Substitutions in a nanobody directed at an Alicyclobacillus YraN family protein

The target is a YraN family protein from Alicyclobacillus, possibly a single domain of it. Its site combines a helical stretch, a nearby strand and several loops. A computational model evaluates predicted interfaces to give every binding change below, so neither structures nor outcomes are measured.

Target sequence: MTRQETGRIAEEFACQYLTRTLGWTVLERNWRCRVGELDIVANDRGVLVVVEVRSRSGPAFGSPAESIAGAKAHQLQRLVPFLLNYLHRTDAQPLRIDAVAVYVRFGQITSFDHIRNLGL

Starting nanobody: EVQLVESGGGLVQPGGSLRLSCTASGMISSINSMGWYRQAPGNQRELAATIYSDGSTFYADSVKGRFTISRDKNTVYLQMNSLKPEDTAVYYCHLLASIDGPGSRFYWGQGTQVTVSS

Backbone model:
């Protein structure tokens, strides 16, 4: 299983979890602008949620999404003005950055964590 | 309630200068970014400039070298030099802020008109 295939499986799982389990609406996947890329952009009952998806193909307990907070959250924040312009938003907009860490072993998802409200 | 108050727009001849300001008021815990969109008649809104909490900046290619963004506490400024007719637009201040309560929120100002004309 390549890292690229693992990432695709993880992103598809995250998308299904957000829509089917949480009932969110996914607005964009793999959205790009001049300063970066966002994995998933979703709407949770009026809150715009940027969801960073990470996949690991190692031990399930060792390094959860610990590296997603801090620096990555600040990196994703830089894209927010571009995203809101792209989405033509003109009213005050509540926002959140979340992460979904997906653990994959032998091509199968073994567990995941949903970490809410990173760094905003 | 957070409010953005913009000022400094107006009519100016090509080659002239204007300085926009925008002050954020209300219960703000921290400011993540402030900046300016602009929208010319019949065009889509574009992000002209942003200043982030670490002091780093973004400028649209169309304004680089002519516009300078800066921030002092809750007030963002846009110094616009060597103005061209193409800069004619409504300029909207924007704010991404953490406030008391859940999450963060993005705000827009009401807009200030800049007209560059002979």
């Amino acid at each position: 299983m390549t890292r690229q295939e693992t990432g695709r499986i993880a992103e598809e799982f995250a998308c299904q979890y957000l829509t089917r389990t949480l009932g969110w609406t996914v607005l964009e996947r793999n959205w790009r602008c001049r300063v970066g890329e966002l994995d998933i952009v979703a709407n949770d009952r009026g809150v715009l949620v940027v969801v960073e998806v990470r996949s690991r193909s190692g031990p399930a307990f060792g390094s959860p999404a610990e590296s997603i907070a801090g620096a990555k959250a600040h990196q994703l924040q830089r894209l927010v003005p571009f995203l809101l312009n792209y989405l033509h938003r003109t009213d005050a907009q509540p926002l959140r950055i979340d992460a979904v860490a997906v653990y994959v072993r032998f091509g199968q998802i073994t567990s995941f964590d949903h970490i809410r409200n990173l760094g905003l | 309630e957070v409010q953005l108050v913009e000022s400094g727009g107006g009519l100016v001849q090509p080659g002239g200068s204007l300085r926009l300001s925008c002050t954020a008021s209300g219960m703000i815990s921290s400011i993540n970014s402030m900046g300016w969109y602009r929208q010319a008649p019949g065009n889509q809104r574009e992000l002209a400039a942003t200043i982030y909490s670490d002091g780093s900046t973004f400028y649209a290619d169309s304004v680089k070298g002519r516009f300078t963004i800066s921030r002092d506490k809750n007030t963002v400024y846009l110094q616009m030099n060597s103005l061209k007719p193409e800069d004619t637009a409504v300029y909207y201040c924007h704010l991404l802020a953490s406030i008391d309560g859940p999450g963060s929120r993005f705000y827009w100002g009401q807009g200030t008109q800049v007209t560059v004309s002979s």

Numbering is sequential along each chain and follows no antibody scheme. Initially, the binder's framework residues Y37, R45 and L47 meet target P81, F82 and N85, and framework D61 forms a salt bridge with target R34. CDR2 lies against target R78, while CDR3 runs beside the target strand from Q93 to L95. Each candidate is compared with the parent sequence, the best design so far, and replaces it only if predicted to bind better.

Candidate 1. With R to E at position 105 and F to Y at position 106, the model suggests a far worse binder. In the parent's CDR3, R105 rests on target Q93 and P94, and F106 covers target V80, P81 and L84. No reliable pose emerges, so the charge reversal and the added hydroxyl cannot be judged separately.

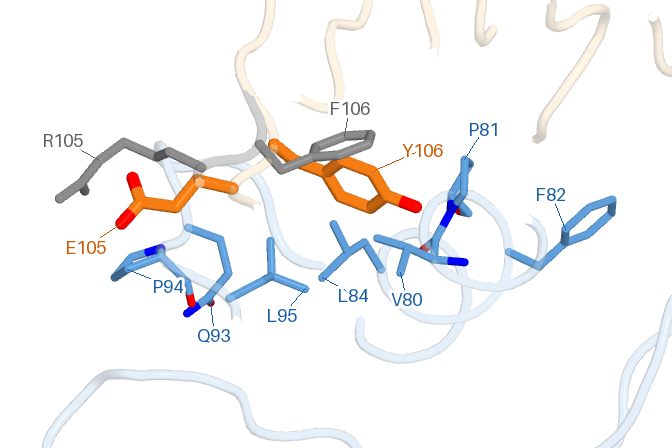
R to E at 105 and F to Y at 106, overlaid on the parent's pose near target P81, L84 and P94, with old side chains gray, new ones orange and target residues blue. Each close-up shows one of several predicted models, with close polar atoms joined by dashes; a bond that most other predictions lack is treated as absent in the text.

Candidate 2. Substituting S to V at position 104 and F to L at position 106 severely compromises predicted affinity. Both CDR3 residues keep their backbone hydrogen bonds to the target strand. L106 still touches target L84 but loses V80 and P81, suggesting that leucine covers this nonpolar patch less well than a ring.

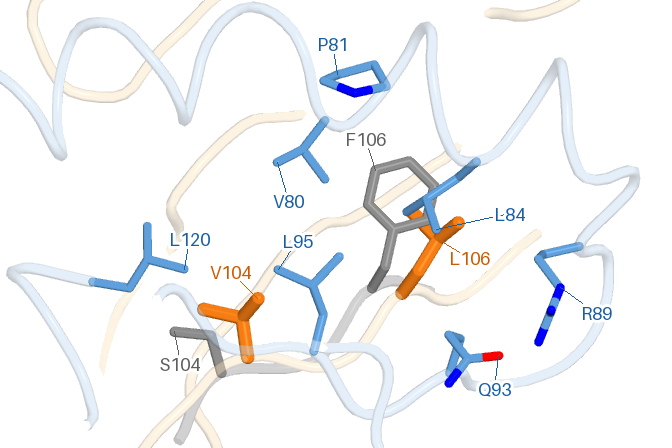
S to V at 104 and F to L at 106, with target V80, P81, L84 and L95.

Candidate 3. With Y to F at position 52 and G to R at position 103, modelled binding falls far below the parent's. In CDR2, Y52 hydrogen-bonds to the backbone of target R78, and phenylalanine lacks the hydroxyl for this. In CDR3, G103 only grazes the target. The variant's placement is uncertain, leaving the cause open.

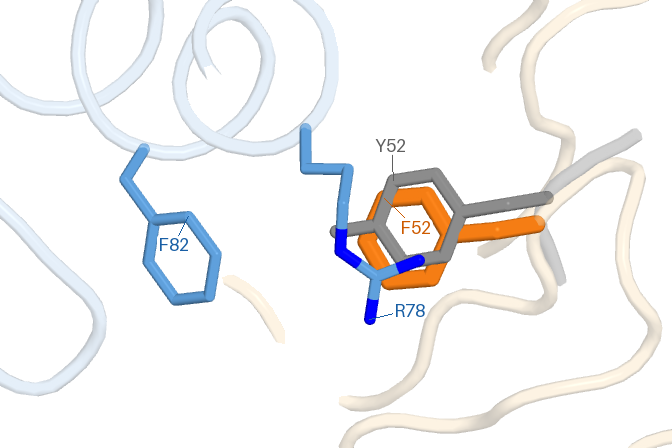
Y to F at 52, with target R78 and F82.

Candidate 4. The binder receives S to W at position 33 and G to F at position 103, and the predicted outcome is a steep decline. S33, in CDR1, sits at the edge of target P81, and G103 skirts target L95, N117 and L120. Large rings may crowd these margins, but no dependable pose confirms it.

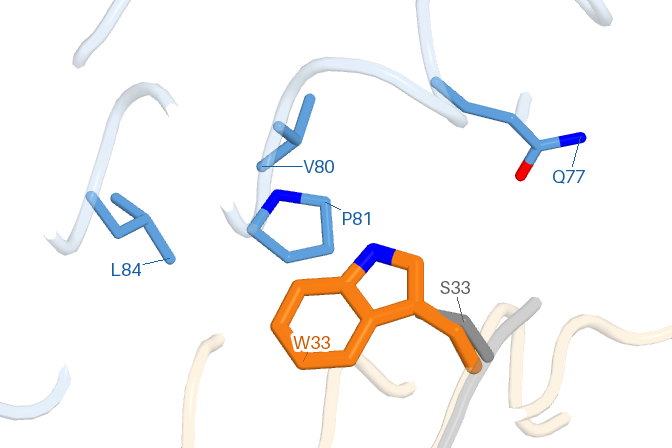
S to W at 33, with target Q77, V80, P81 and L84.

Candidate 5. For Y to D at position 52 and G to M at position 103, computed binding is sharply down. Aspartate could in principle pair with target R78, but it gives up the ring that lies against that residue and cannot donate a hydrogen bond to its backbone. The model finds no convincing arrangement.

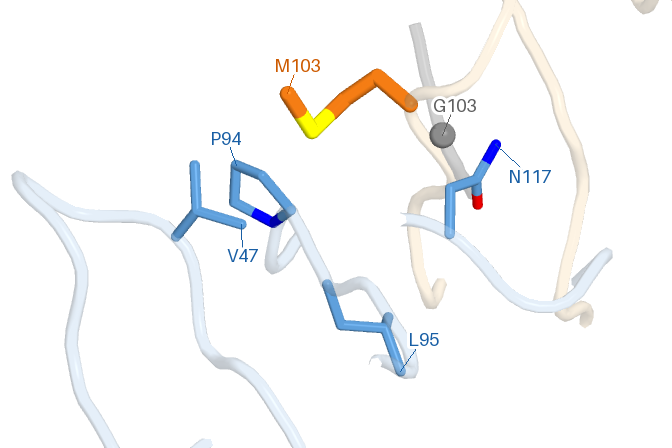
G to M at 103, with target V47, P94, L95 and N117.

Candidate 6. After N to A at position 32 and F to L at position 58, the predicted grip is much looser. N32 in CDR1 makes only glancing contact, whereas F58 in CDR2 sits against target R34, V35 and F82. Losing that ring is a plausible cost, although the new pose is unresolved.

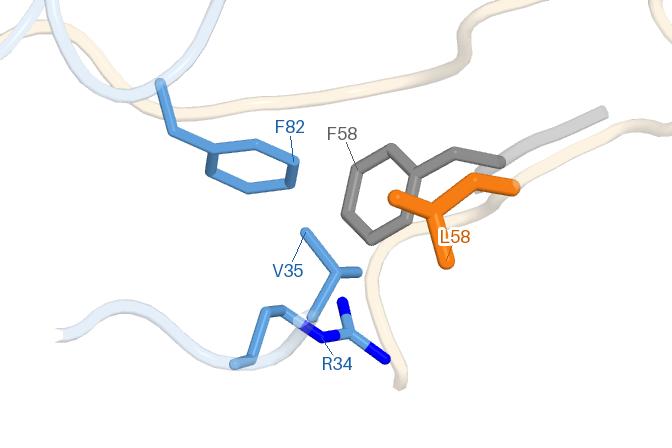
F to L at 58, with target R34, V35 and F82.

Candidate 7. The variant with F to Y at position 58 and G to A at position 101 looks like a better binder in the model. Y58 keeps an aromatic contact with target F82 but loses R34 and V35. Position 101, in CDR3, has no persistent target contact before or after. The contacts do not explain the gain. Both substitutions enter the parent sequence.

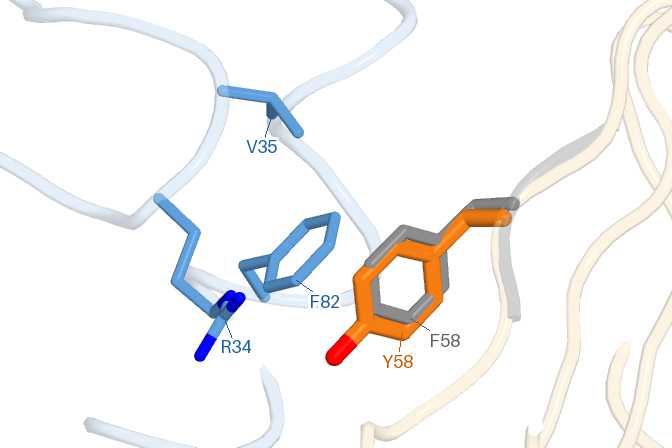
F to Y at 58, with target R34, V35 and F82.

Candidate 8. Substituting R to L at position 105 and F to Y at position 106 greatly reduces predicted affinity. L105 still meets target P94, and Y106 reproduces the phenylalanine's contacts. Binder G103 loses a backbone hydrogen bond to target N117, while binder S98 gains one to the backbone of target L120. These shifts hardly account for so large a drop.

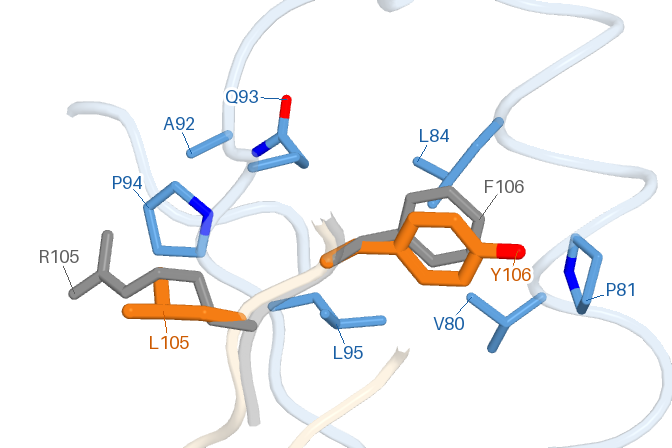
R to L at 105 and F to Y at 106, with target V80, P81, L84 and P94.

Candidate 9. With H to L at position 94 and F to Y at position 106, modelled binding badly underperforms the parent. Binder position 94, at the base of CDR3, moves from target P81 to L84. Y106 leaves target V80 and P81 for R89, Q93 and L95. Despite new hydrogen bonds, uncovering the patch on the helix may be costly.

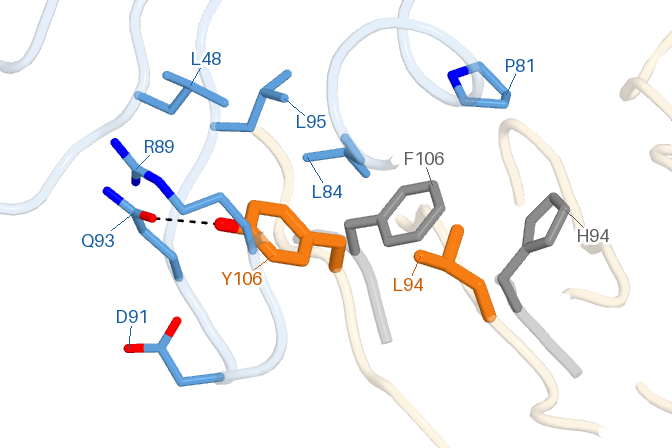
H to L at 94 and F to Y at 106, with target P81, L84, R89 and Q93.

Candidate 10. The changes are D to Y at position 54 and F to V at position 106, and the computed outcome is a large decline. They remove a salt bridge that CDR2 makes with target R78 in this parent, along with the ring over target V80, P81 and L84. Either could matter, and no pose is trustworthy.

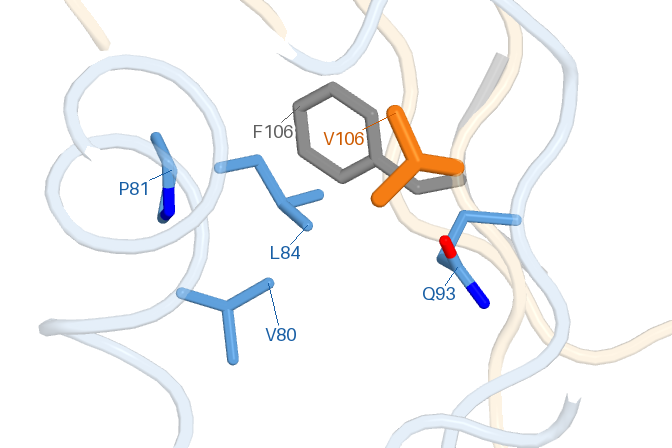
F to V at 106, overlaid on the parent's pose, with target V80, P81, L84 and Q93.

Candidate 11. For S to K at position 33 and S to T at position 56, predicted binding is far lower. Lysine brings length and charge near target P81, and threonine adds a methyl where S56, in CDR2, hydrogen-bonds to target R78. The complex cannot be placed reliably enough to show a cause.

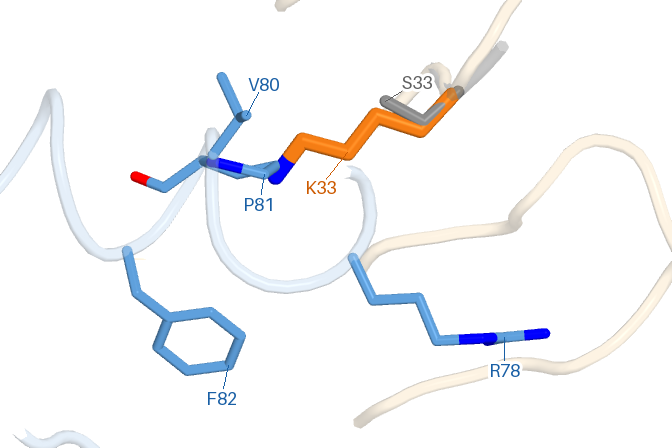
S to K at 33, overlaid on the parent's pose, with target R78, V80, P81 and F82.

Candidate 12. After D to E at position 54 and S to R at position 104, the modelled grip is much weaker. Glutamate keeps the charge facing target R78 but lengthens its reach. Arginine may be too bulky where S104 pairs with the backbone of target L95 and touches L120. Without a settled pose, both ideas remain tentative.

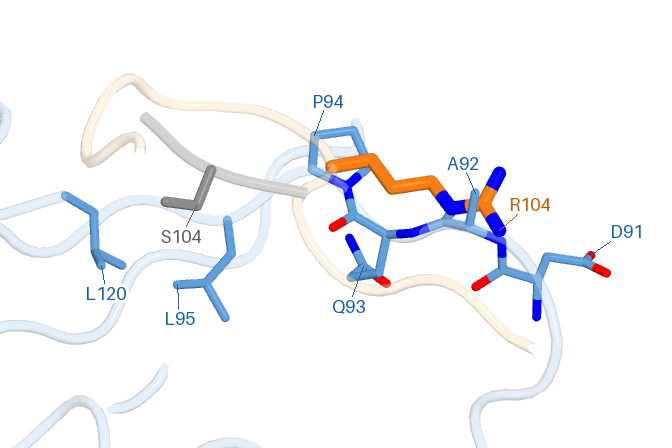
S to R at 104, overlaid on the parent's pose, with target Q93, P94, L95 and L120.

Candidate 13. The variant with Y to D at position 52 and L to F at position 96 appears in the model to be a far poorer binder. Binder L96, in CDR3, touches target V80, and phenylalanine keeps it nonpolar. No credible pose results. The lost tyrosine contacts with target R78 are suspect, as in candidate 5.

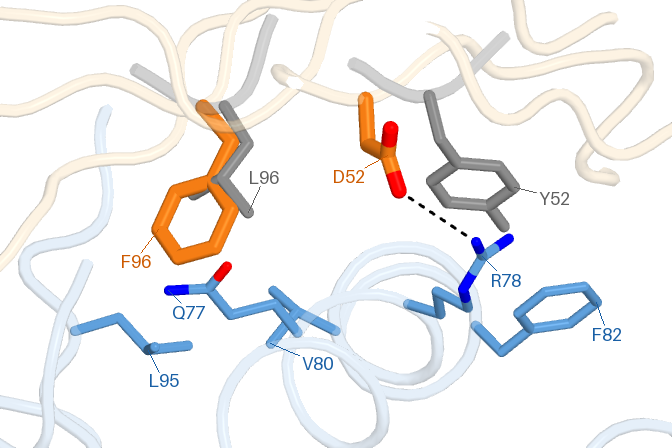
Y to D at 52 and L to F at 96, with target Q77, R78, V80 and L95.

Candidate 14. Substituting Y to F at position 52 and S to N at position 104 cuts predicted affinity heavily. F52 still lies against target R78 but no longer hydrogen-bonds to its backbone. N104 keeps the backbone pairing with target L95 and trades contact with L120 for L95. The missing hydroxyl is a likely contributor.

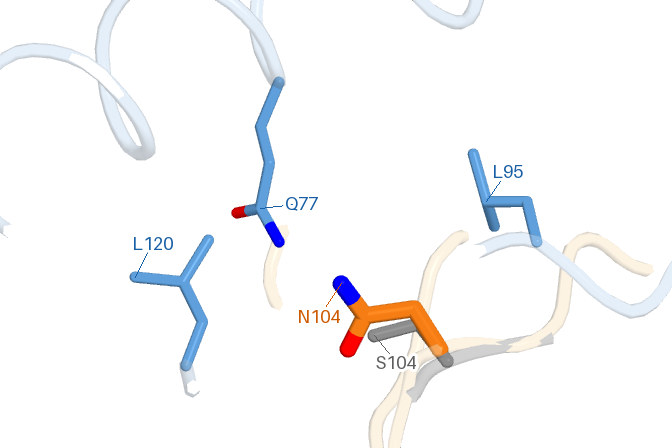
S to N at 104, with target Q77, L95 and L120.

Candidate 15. With L to W at position 96 and P to E at position 102, computed binding outperforms the parent. Where leucine meets only target V80, W96 reaches Q77, V80, L95, I97 and L120, spanning helix and strand. E102, in CDR3, loosens the proline's contact with target N117, and hydrogen bonds from binder N32 and G103 disappear. The broad indole probably outweighs these losses, though it is not tested alone. Both substitutions are carried forward.

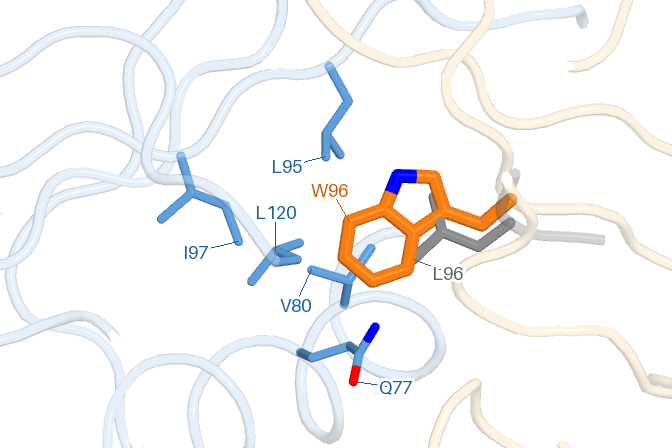
L to W at 96, with target Q77, V80, L95, I97 and L120.

Candidate 16. The binder receives S to G at position 56 and F to Y at position 106, and predicted binding is essentially unchanged. G56 gives up the hydrogen bond to target R78, while Y106 preserves the phenylalanine's contacts and binder H94 regains target P81. Tyrosine is thus tolerated here, so its earlier declines may reflect the accompanying substitutions or the different parent. The parent is retained.

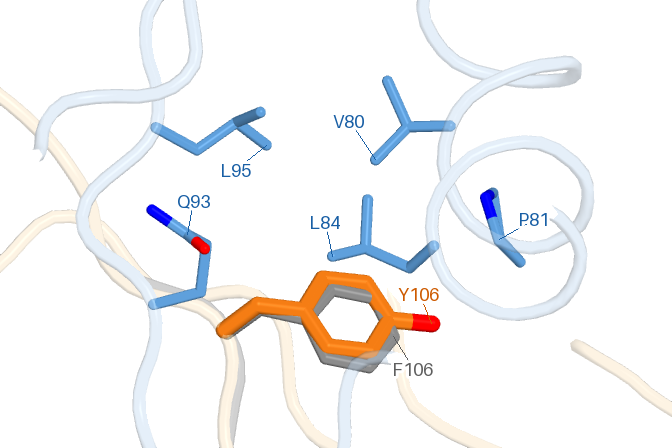
F to Y at 106, with target V80, P81, L84, Q93 and L95.

Candidate 17. For S to A at position 98 and G to L at position 103, modelled binding is flat. Position 98, in CDR3, makes no lasting contact either way, and L103 reaches target V47 without evident benefit. Glycine is therefore not essential in this setting. Neither substitution is kept.

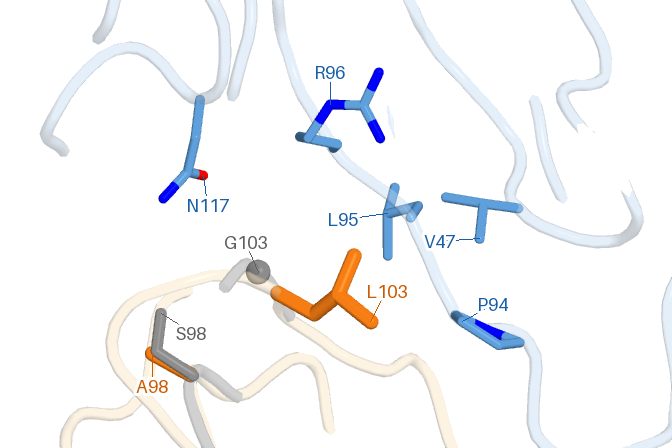
S to A at 98 and G to L at 103, with target V47, L95 and N117.

Candidate 18. After Y to F at position 52 and G to R at position 103, the predicted grip is far looser. F52 stays against target R78 and P81 but loses the hydrogen bond to the R78 backbone, and R103 finds no stable partner. This again implicates the hydroxyl, although arginine may contribute.

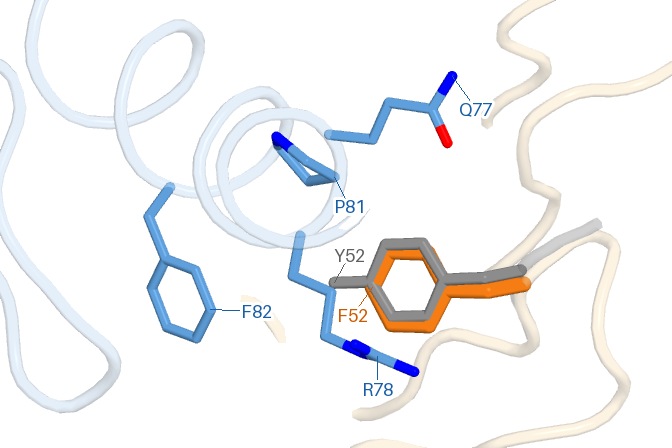
Y to F at 52, with target Q77, R78, P81 and F82.

The best design overall is candidate 15, which carries Y58, W96, A101 and E102. It is predicted to bind better than the starting nanobody, and its interface is modelled with confidence.

Final sequence: EVQLVESGGGLVQPGGSLRLSCTASGMISSINSMGWYRQAPGNQRELAATIYSDGSTYYADSVKGRFTISRDKNTVYLQMNSLKPEDTAVYYCHLWASIDAEGSRFYWGQGTQVTVSS

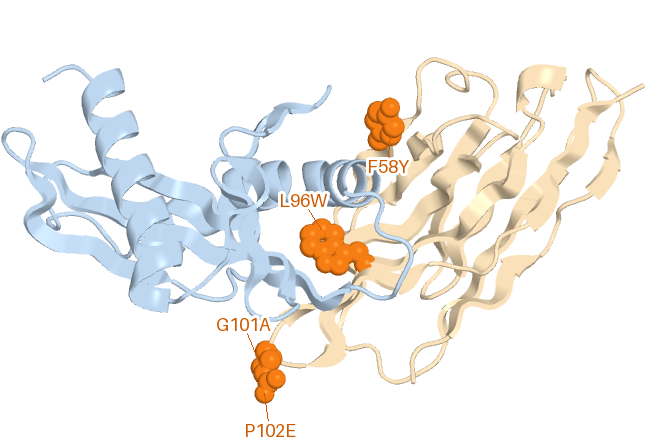
The final complex, with the target pale blue, the binder pale orange and side chains that differ from the start as orange spheres.

The predictions favor aromatic coverage of the target's helix and neighboring strand: binder W96 between target V80, L95 and I97, a ring at binder position 106 over target V80, P81 and L84, and Y58 against target V35 and F82. They also favor tyrosine at binder position 52, with its hydrogen bond to the target R78 backbone, since every candidate replacing it fares far worse. Binder positions 104 and 106 pair with the strand's backbone, and serine is the best-supported choice at 104. Framework Y37, R45, L47, D61 and W108 complete the interface but remain untested.

The predictions argue against aliphatic replacements at binder positions 58 and 106, large residues at 33, and replacing H94 or R105, while 56, 98 and 103 allow some variation. Because all substitutions come in pairs, each single-position preference is an inference.